Researcher: The target is the MTTase N-terminal domain of RimO, the ribosomal protein uS12 methylthiotransferase of Thermus thermophilus.

Target sequence: AKIGFVSLGCPKALVDSEQILSRLKALGYETSPSYEEAELVIVNTCGFINEAVEESLEVIGEALKENGKVVVTGCLGARPEKIRERHPQVLAITGPGEVERVLEAVQVVLP

Starting antibody Fv: VH: QVQLVQSGAEVKKPGASVKVSCKASGYTFTDALIHWVRQAPGQGLEWMGYIRPGRDNTKYNEKFKGKATMTSDTSASTAYMELSSLRSDDTAVYYCARMYLTTFVFDYWGQGTTVTVSS VL: DIVMTQSPSTLSASVGDRVTITCKASQSIYFYVAWYQQKPGKAPKLLISDASTLQSGVPSRFSGSGSGTEFTLTISSLQPDDFATYFCQQTYWLSSTFGQGTKLEIK

Computed backbone of the complex, before any changes:
């Protein structure tokens, strides 16, 4: 299965993204270069400042519009109410550093 | 209004099987997991496992592997849990509960199905 | 497995009392705790998610707090409808676990 991956640019998100991508590859998933070819998009968010929160929400919205199957993780996922209110159709929300919970969610959402 | 309506009480003899149903309404059945939880008389809540309807991904508490089998029928919006080789210590109330991966909580529960196993 | 340990097992209180129930996790689960109320013969009802977020329709006298390994449910002024059994739940893993329960009885 192909997974689209968007990592918003704080240093903590980059470390988590590398761990998630490595673990997905070990499980046999491939990355997709486009939202349309992906069966699922993971958005690894930042949320330390208001600009990062709004950027994360906008990127989630774009992924939902282009693909419709979105898992959200990272720093904004630690404050999931904003995501639930703005984007109630996301498939899962996990917080920062929760690599195993992301993998668990992906395996439930995908076959 | 979300509802999970479970099948009625069952009285069984040791060695028999029982299949409990959980019919969902008021939401898109395949958007959430259905978890099963048991409560033995006078005891607390014990997680048994979950199913994702439609894709039928399941996970079982190790204690119930080989005892419980969870399935779903998306055309009927119904989840099922079958218990095999019943023993008297399987006597309990069995609940189904809904969980979205955006919250990870059991926000709606079925009314419970009492299964009594006695000789 | 993450073990959730509730205390006390039984709590006797009067209408109007402030009561606190504690739940301890065997490892850090950040804020991933839910609280449920269960009355005899009924299914549990969700009260609080994410350690402190009140479910819609739950009276404001209920509150939750905590993070990491220790969590509390507080009822600020006990009402007759609040006598029930309360369970905490770790919501960190999908393979969830519950505390043993706290029976809140009228004194």

Modeller: All structures and binding effects here are computed, not measured.

Researcher: Numbering sequentially along each chain, the first variant is N57V, in CDR-H2 of the heavy chain (HC). What does it do?

Modeller: HC N57 hydrogen-bonds to the backbone of target Q107, V108 and L110. With valine, predicted binding is essentially unchanged, so the starting design remains the parent. Valine only grazes target V108 and HC Y50 loses contact with that residue, while HC L101 gains contact with target A105. The asparagine's bonds seem to add little net benefit.

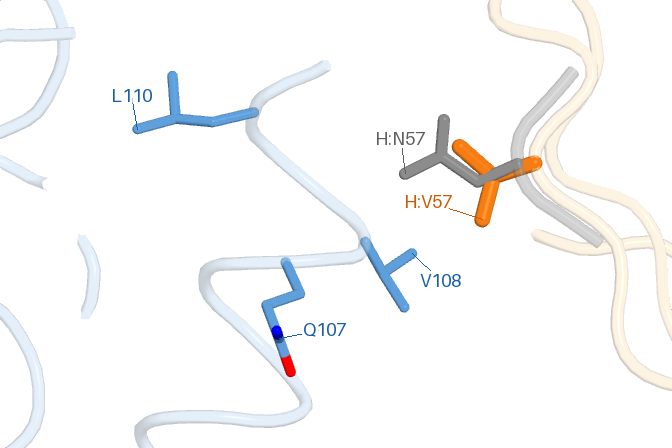
HC N57V, with the old side chain in gray, the new one in orange, and target Q107, V108 and L110 in blue. Throughout, dashed lines are the polar contacts of just the one model drawn; the text follows the consensus of the predictions, so the two can differ.

Researcher: What about HC T102N, in CDR-H3?

Modeller: The threonine rests against target V90, A92 and I93, and its backbone hydrogen-bonds to target R84. This variant ranks far worse. No reliable bound structure emerges, so I can only infer that a longer, polar amide fits this nonpolar patch badly.

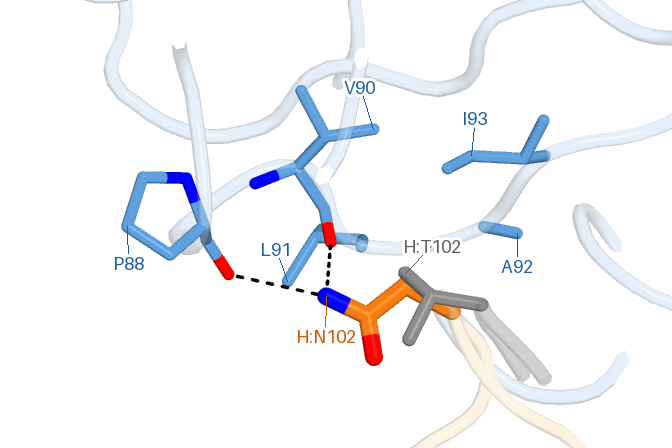
HC T102N beside target V90, A92 and I93.

Researcher: And HC T102W, with tryptophan facing the same V90, A92 and I93?

Modeller: Predicted affinity is much lower. The placement is too uncertain to assign contacts, but the indole is probably too bulky for the space threonine occupies.

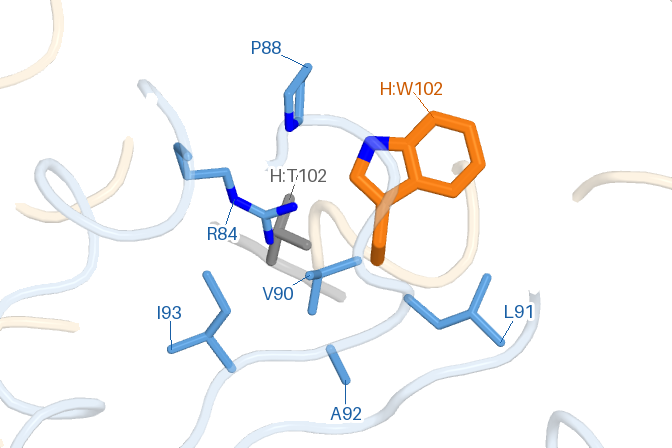
HC T102W with target R84, V90, A92 and I93.

Researcher: In the light chain (LC), how does Y92W fare?

Modeller: This CDR-L3 tyrosine lies against target R101 and hydrogen-bonds to it through its own backbone. The variant is a far poorer predicted binder. There is no trustworthy pose to inspect, though the larger ring may disturb how the loop meets the arginine.

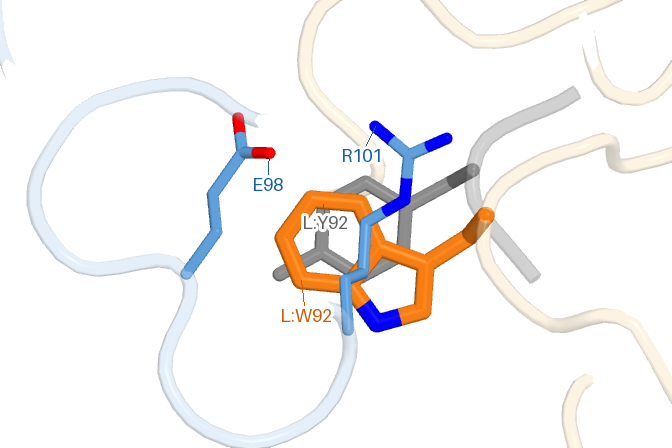
LC Y92W near target E98 and R101.

Researcher: What happens with HC F104W, in CDR-H3?

Modeller: The phenylalanine touches target T94, on a strand, and R101, on a helix. Predicted binding is improved, and this variant becomes the parent. Tryptophan keeps those contacts and adds a hydrogen bond to the backbone of target I93. The likely advantage is the indole NH, which supplies a donor without giving up aromatic packing.

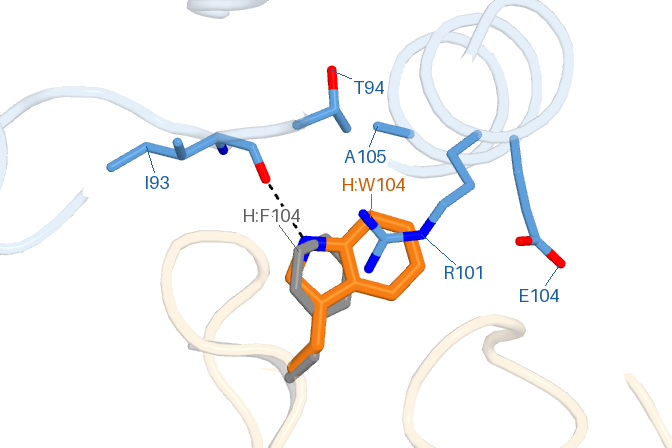
HC F104W with target I93, T94 and R101.

Researcher: On that parent, what does HC T102F do?

Modeller: It replaces the threonine that still sits against target V90, A92 and I93, and ranks far lower. The binding mode is uncertain. As with tryptophan here, crowding plausibly outweighs any benefit of a nonpolar ring.

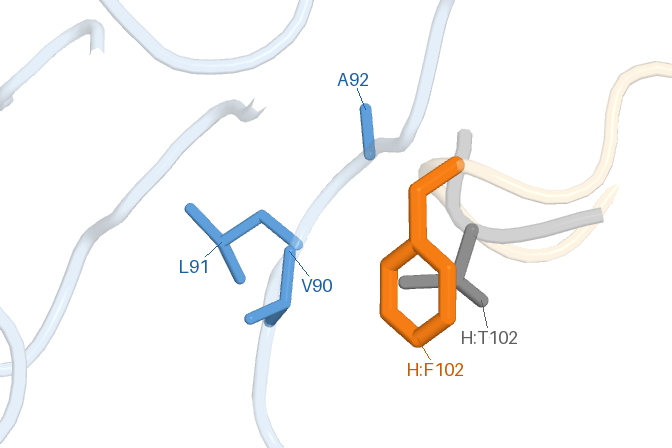
HC T102F near target V90, L91 and A92, with the old binder superimposed on the new pose.

Researcher: How about LC F31W, in CDR-L1?

Modeller: In the parent, this phenylalanine has no consistent contact with the target. The variant ranks about the same and is not kept. Tryptophan just brushes target E98, and HC R52 gains a hydrogen bond to the backbone of target V108. The position is probably too peripheral for a larger ring to matter.

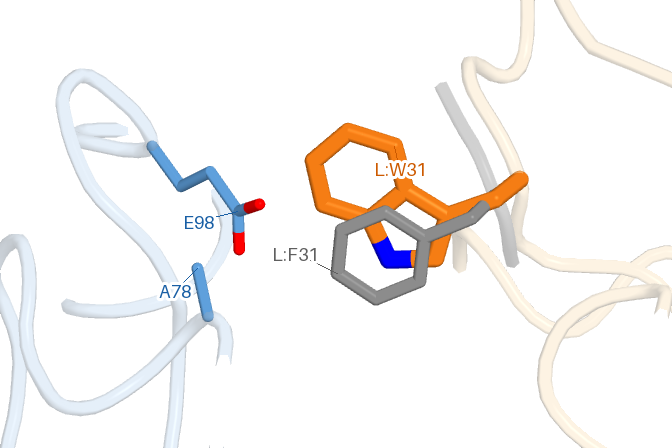
LC F31W with target A78 and E98.

Researcher: And LC T53K, in CDR-L2?

Modeller: This threonine also lacks a stable target partner in the parent. Predicted affinity stays about level, so the parent stands. Lysine forms a salt bridge with target E81, and HC R52 and LC Y32 gain bonds to the target backbone. HC T102 changes how it bonds to target R84 and loses contact with V90. These shifts may cancel, and a salt bridge at an interface edge often barely repays the cost of shedding water.

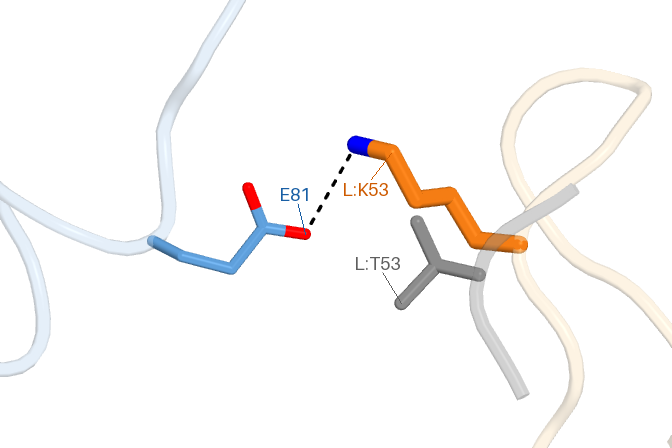
LC T53K and target E81.

Researcher: What does LC L94N do in CDR-L3?

Modeller: The leucine leans on target E104, in a helix, and its backbone hydrogen-bonds to the same residue. Predicted binding is sharply reduced. Without a dependable pose, the loss of nonpolar packing is only a possible explanation.

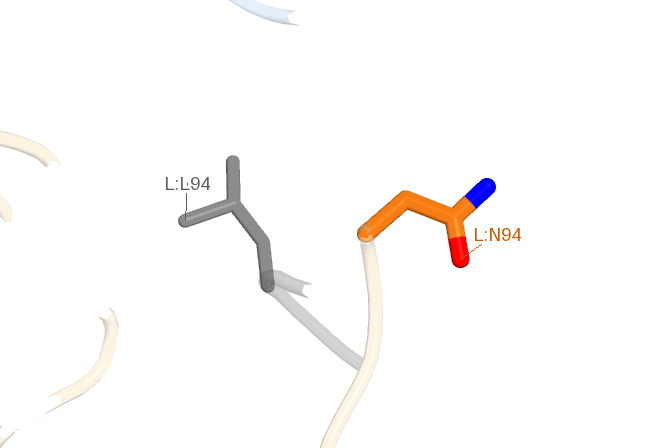
LC L94N, with the old binder superimposed on the new pose and no target residue near enough to show.

Researcher: Next door, what about LC W93S?

Modeller: The tryptophan lies across target E100 and E104. With serine, the design is a far better predicted binder and becomes the parent, carrying HC F104W too. Serine trades that packing for a hydrogen bond to target E104. A small hydroxyl probably suits this acidic helix face better than a large ring that screens carboxylates from water.

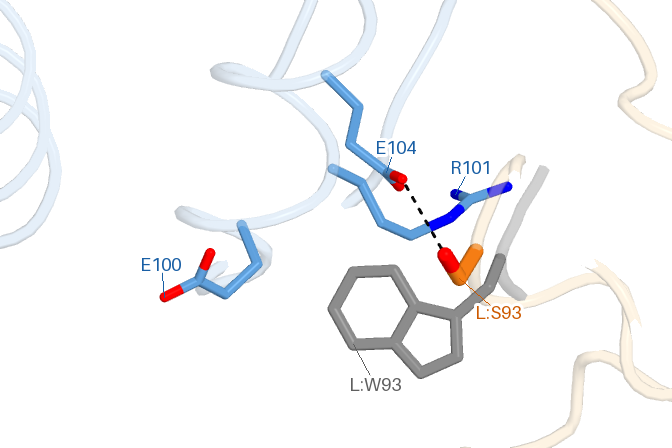
LC W93S with target E100, R101 and E104.

Researcher: How does HC T102S compare with this parent?

Modeller: Threonine still contacts target V90, A92 and I93, with its backbone bonded to R84. Predicted binding is about unchanged, and threonine stays. Serine preserves the backbone bond and touches target R84 and I93, while HC R55 and HC L101 pick up target P111 and A105, respectively. A small hydroxyl side chain appears sufficient, with or without the methyl group.

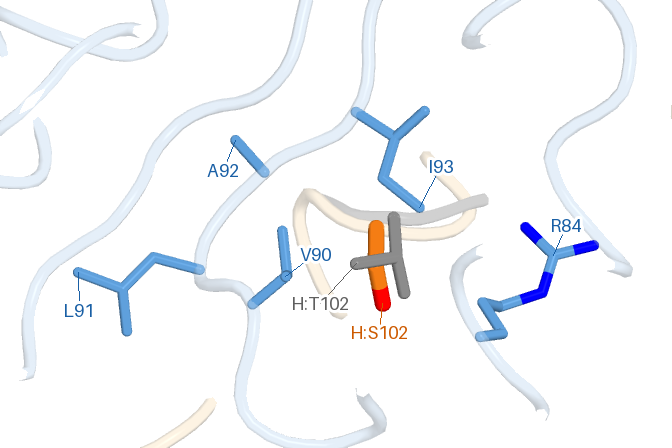
HC T102S among target R84, V90, A92 and I93.

Researcher: And HC N57M?

Modeller: Here the asparagine bonds to the backbone of target Q107, V108 and L110 and also rests on V108. The variant ranks alongside the parent and is not adopted. Methionine lies against target Q107, and LC F31 reaches target A78. Packing may offset the lost bonds, and as with valine, the position looks tolerant.

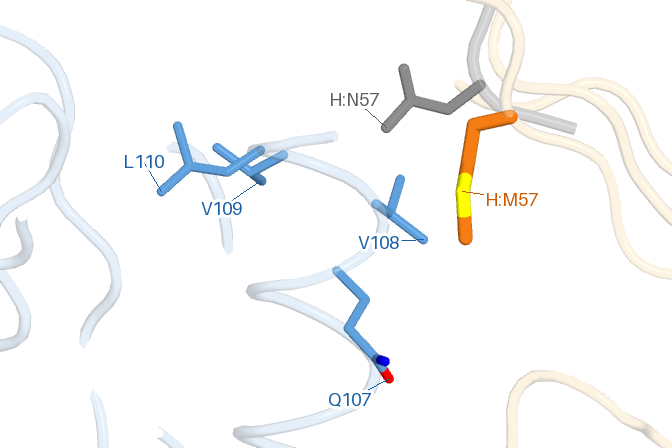
HC N57M beside target Q107, V108 and L110.

Researcher: With serine now at LC 93, what does LC L94N do?

Modeller: The leucine has the same packing and backbone bond with target E104 as before. Predicted affinity is again much lower. Asparagine retains the bond but loses the packing. Some HC contacts appear, but HC W104 leaves target T94 and HC R55 loses its bond to target V109. Leucine may help seat the wider interface.

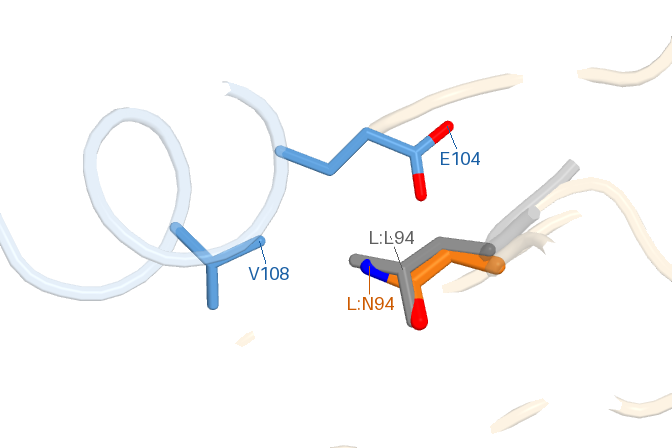
LC L94N with target E104 and V108.

Researcher: What about HC R55N, in CDR-H2?

Modeller: The arginine hydrogen-bonds to the backbone of target V109 and sits near target K69, which is also positive. This variant ranks higher and is the new parent. Asparagine bonds to the backbone of both V108 and V109, and HC R52 gains packing against target V109. Relief of charge repulsion and a closer fit to the helix end probably contribute, though this mutation cannot separate them.

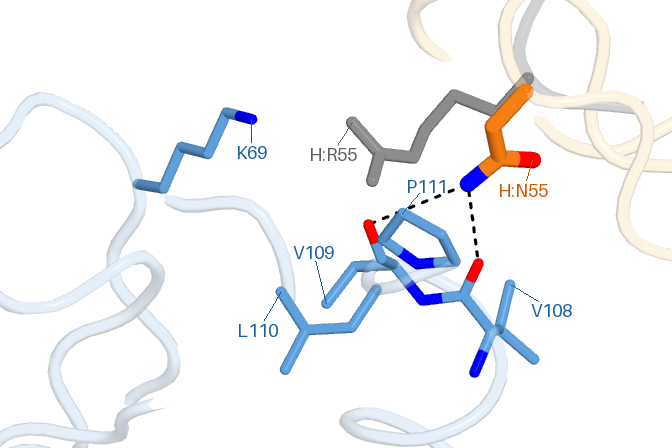
HC R55N with target K69, V108 and V109.

Researcher: How does HC W104R fare?

Modeller: The tryptophan bonds to the backbone of target I93 and contacts T94 and R101. Arginine makes a poorer predicted binder. It gains a salt bridge with target E104 and a bond to the backbone of R101, but brings its charge close to that arginine. Its I93 and T94 contacts vanish, as does the backbone pairing of HC L101 with target I93. Holding the strand seems to matter more than adding an ion pair.

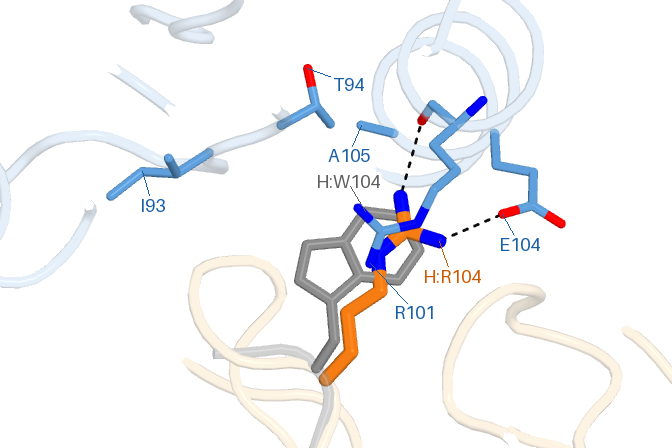
HC W104R among target I93, T94, R101 and E104.

Researcher: And HC T102Q?

Modeller: The parent's threonine has its usual contacts with target R84, V90, A92 and I93. Predicted binding is reduced. Glutamine touches R84 and I93 and bonds to the backbone of V90, but the backbone bond to R84 is gone, and HC L101 loses target V108. Accommodating the longer side chain probably displaces the loop.

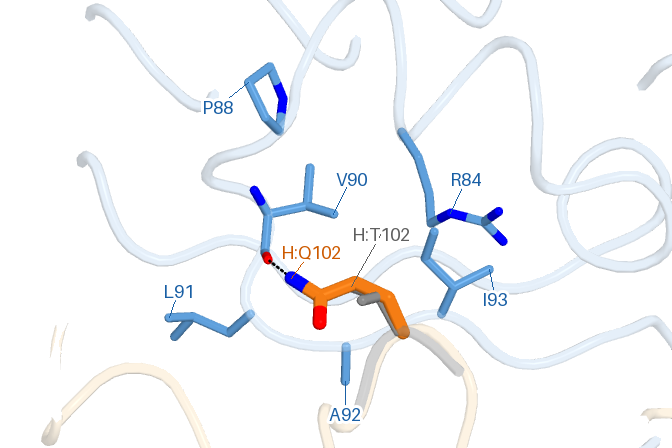
HC T102Q with target R84, V90, A92 and I93.

Researcher: What does LC L94H do, in place of the leucine against target E104?

Modeller: It ranks far worse. Histidine keeps the packing and backbone bond and adds a side-chain bond to E104, so the local contacts do not explain the drop. Elsewhere, LC Y32 loses its hydrogen bond to target R101, which may contribute.

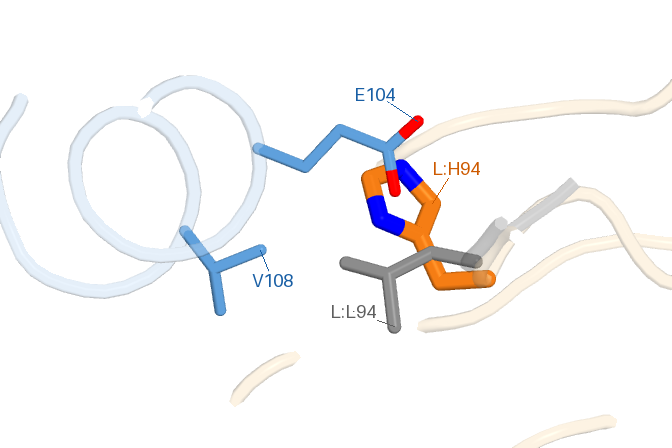
LC L94H near target E104 and V108.

Researcher: And LC L94N, now that the parent carries HC R55N?

Modeller: Leucine again starts with packing and a backbone bond to target E104. Predicted affinity is lower, so leucine stays. This time asparagine retains both interactions, and HC L101 gains target A105, leaving no obvious cause among the contacts. Since both polar replacements fare poorly, leucine's nonpolar shape may support the loop itself.

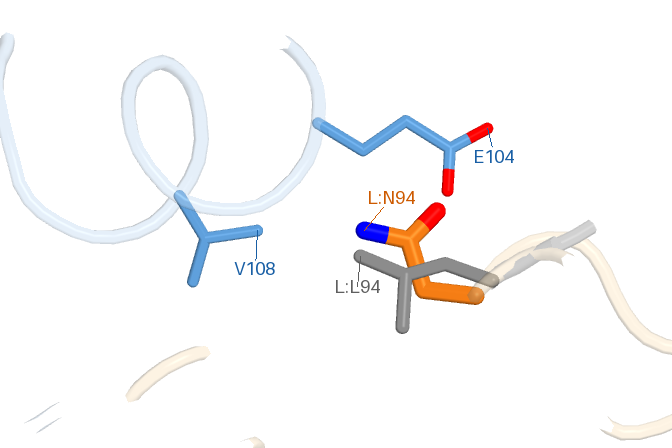
LC L94N beside target E104 and V108.

Researcher: Which design ranks highest overall?

Modeller: The one with HC F104W + LC W93S + HC R55N. It is a far better predicted binder than the start, and its interface is modelled with confidence.

Final sequence: VH: QVQLVQSGAEVKKPGASVKVSCKASGYTFTDALIHWVRQAPGQGLEWMGYIRPGNDNTKYNEKFKGKATMTSDTSASTAYMELSSLRSDDTAVYYCARMYLTTWVFDYWGQGTTVTVSS VL: DIVMTQSPSTLSASVGDRVTITCKASQSIYFYVAWYQQKPGKAPKLLISDASTLQSGVPSRFSGSGSGTEFTLTISSLQPDDFATYFCQQTYSLSSTFGQGTKLEIK

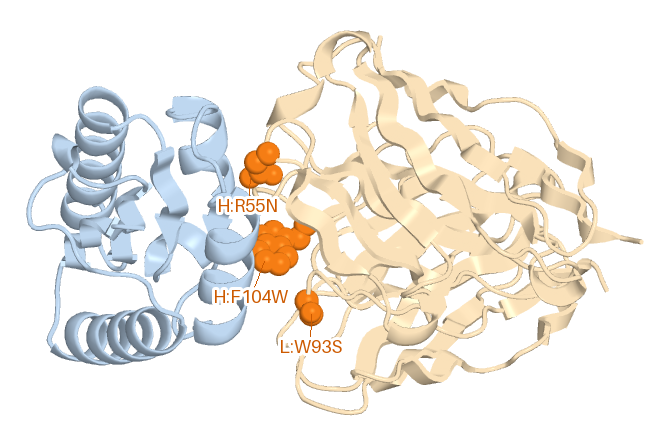
The final complex, with the target in pale blue, the binder in pale orange, and HC N55, HC W104 and LC S93 as orange spheres.

Researcher: What does this target want from a binder?

Modeller: The predictions favor a CDR-H3 fitted closely to the target strand from A92 to T94. HC L101 pairs with its backbone, HC 104 does best as tryptophan, combining packing with a hydrogen bond donor, and HC 102 should stay small, as threonine or serine.

Along the target helix, they favor a small hydroxyl at LC 93 and leucine at LC 94, both meeting target E104, while LC Y32 and LC Y92 hold target R101. At the helix end, neutral asparagine at HC 55 suits the backbone of target V108 and V109. HC 57, LC 31 and LC 53 accept the mutations tried without predicted gain.

They argue against larger residues at HC 102, tryptophan at LC 92 or LC 93, asparagine or histidine at LC 94, and arginine at HC 55 or HC 104, close to the target's own positive charges.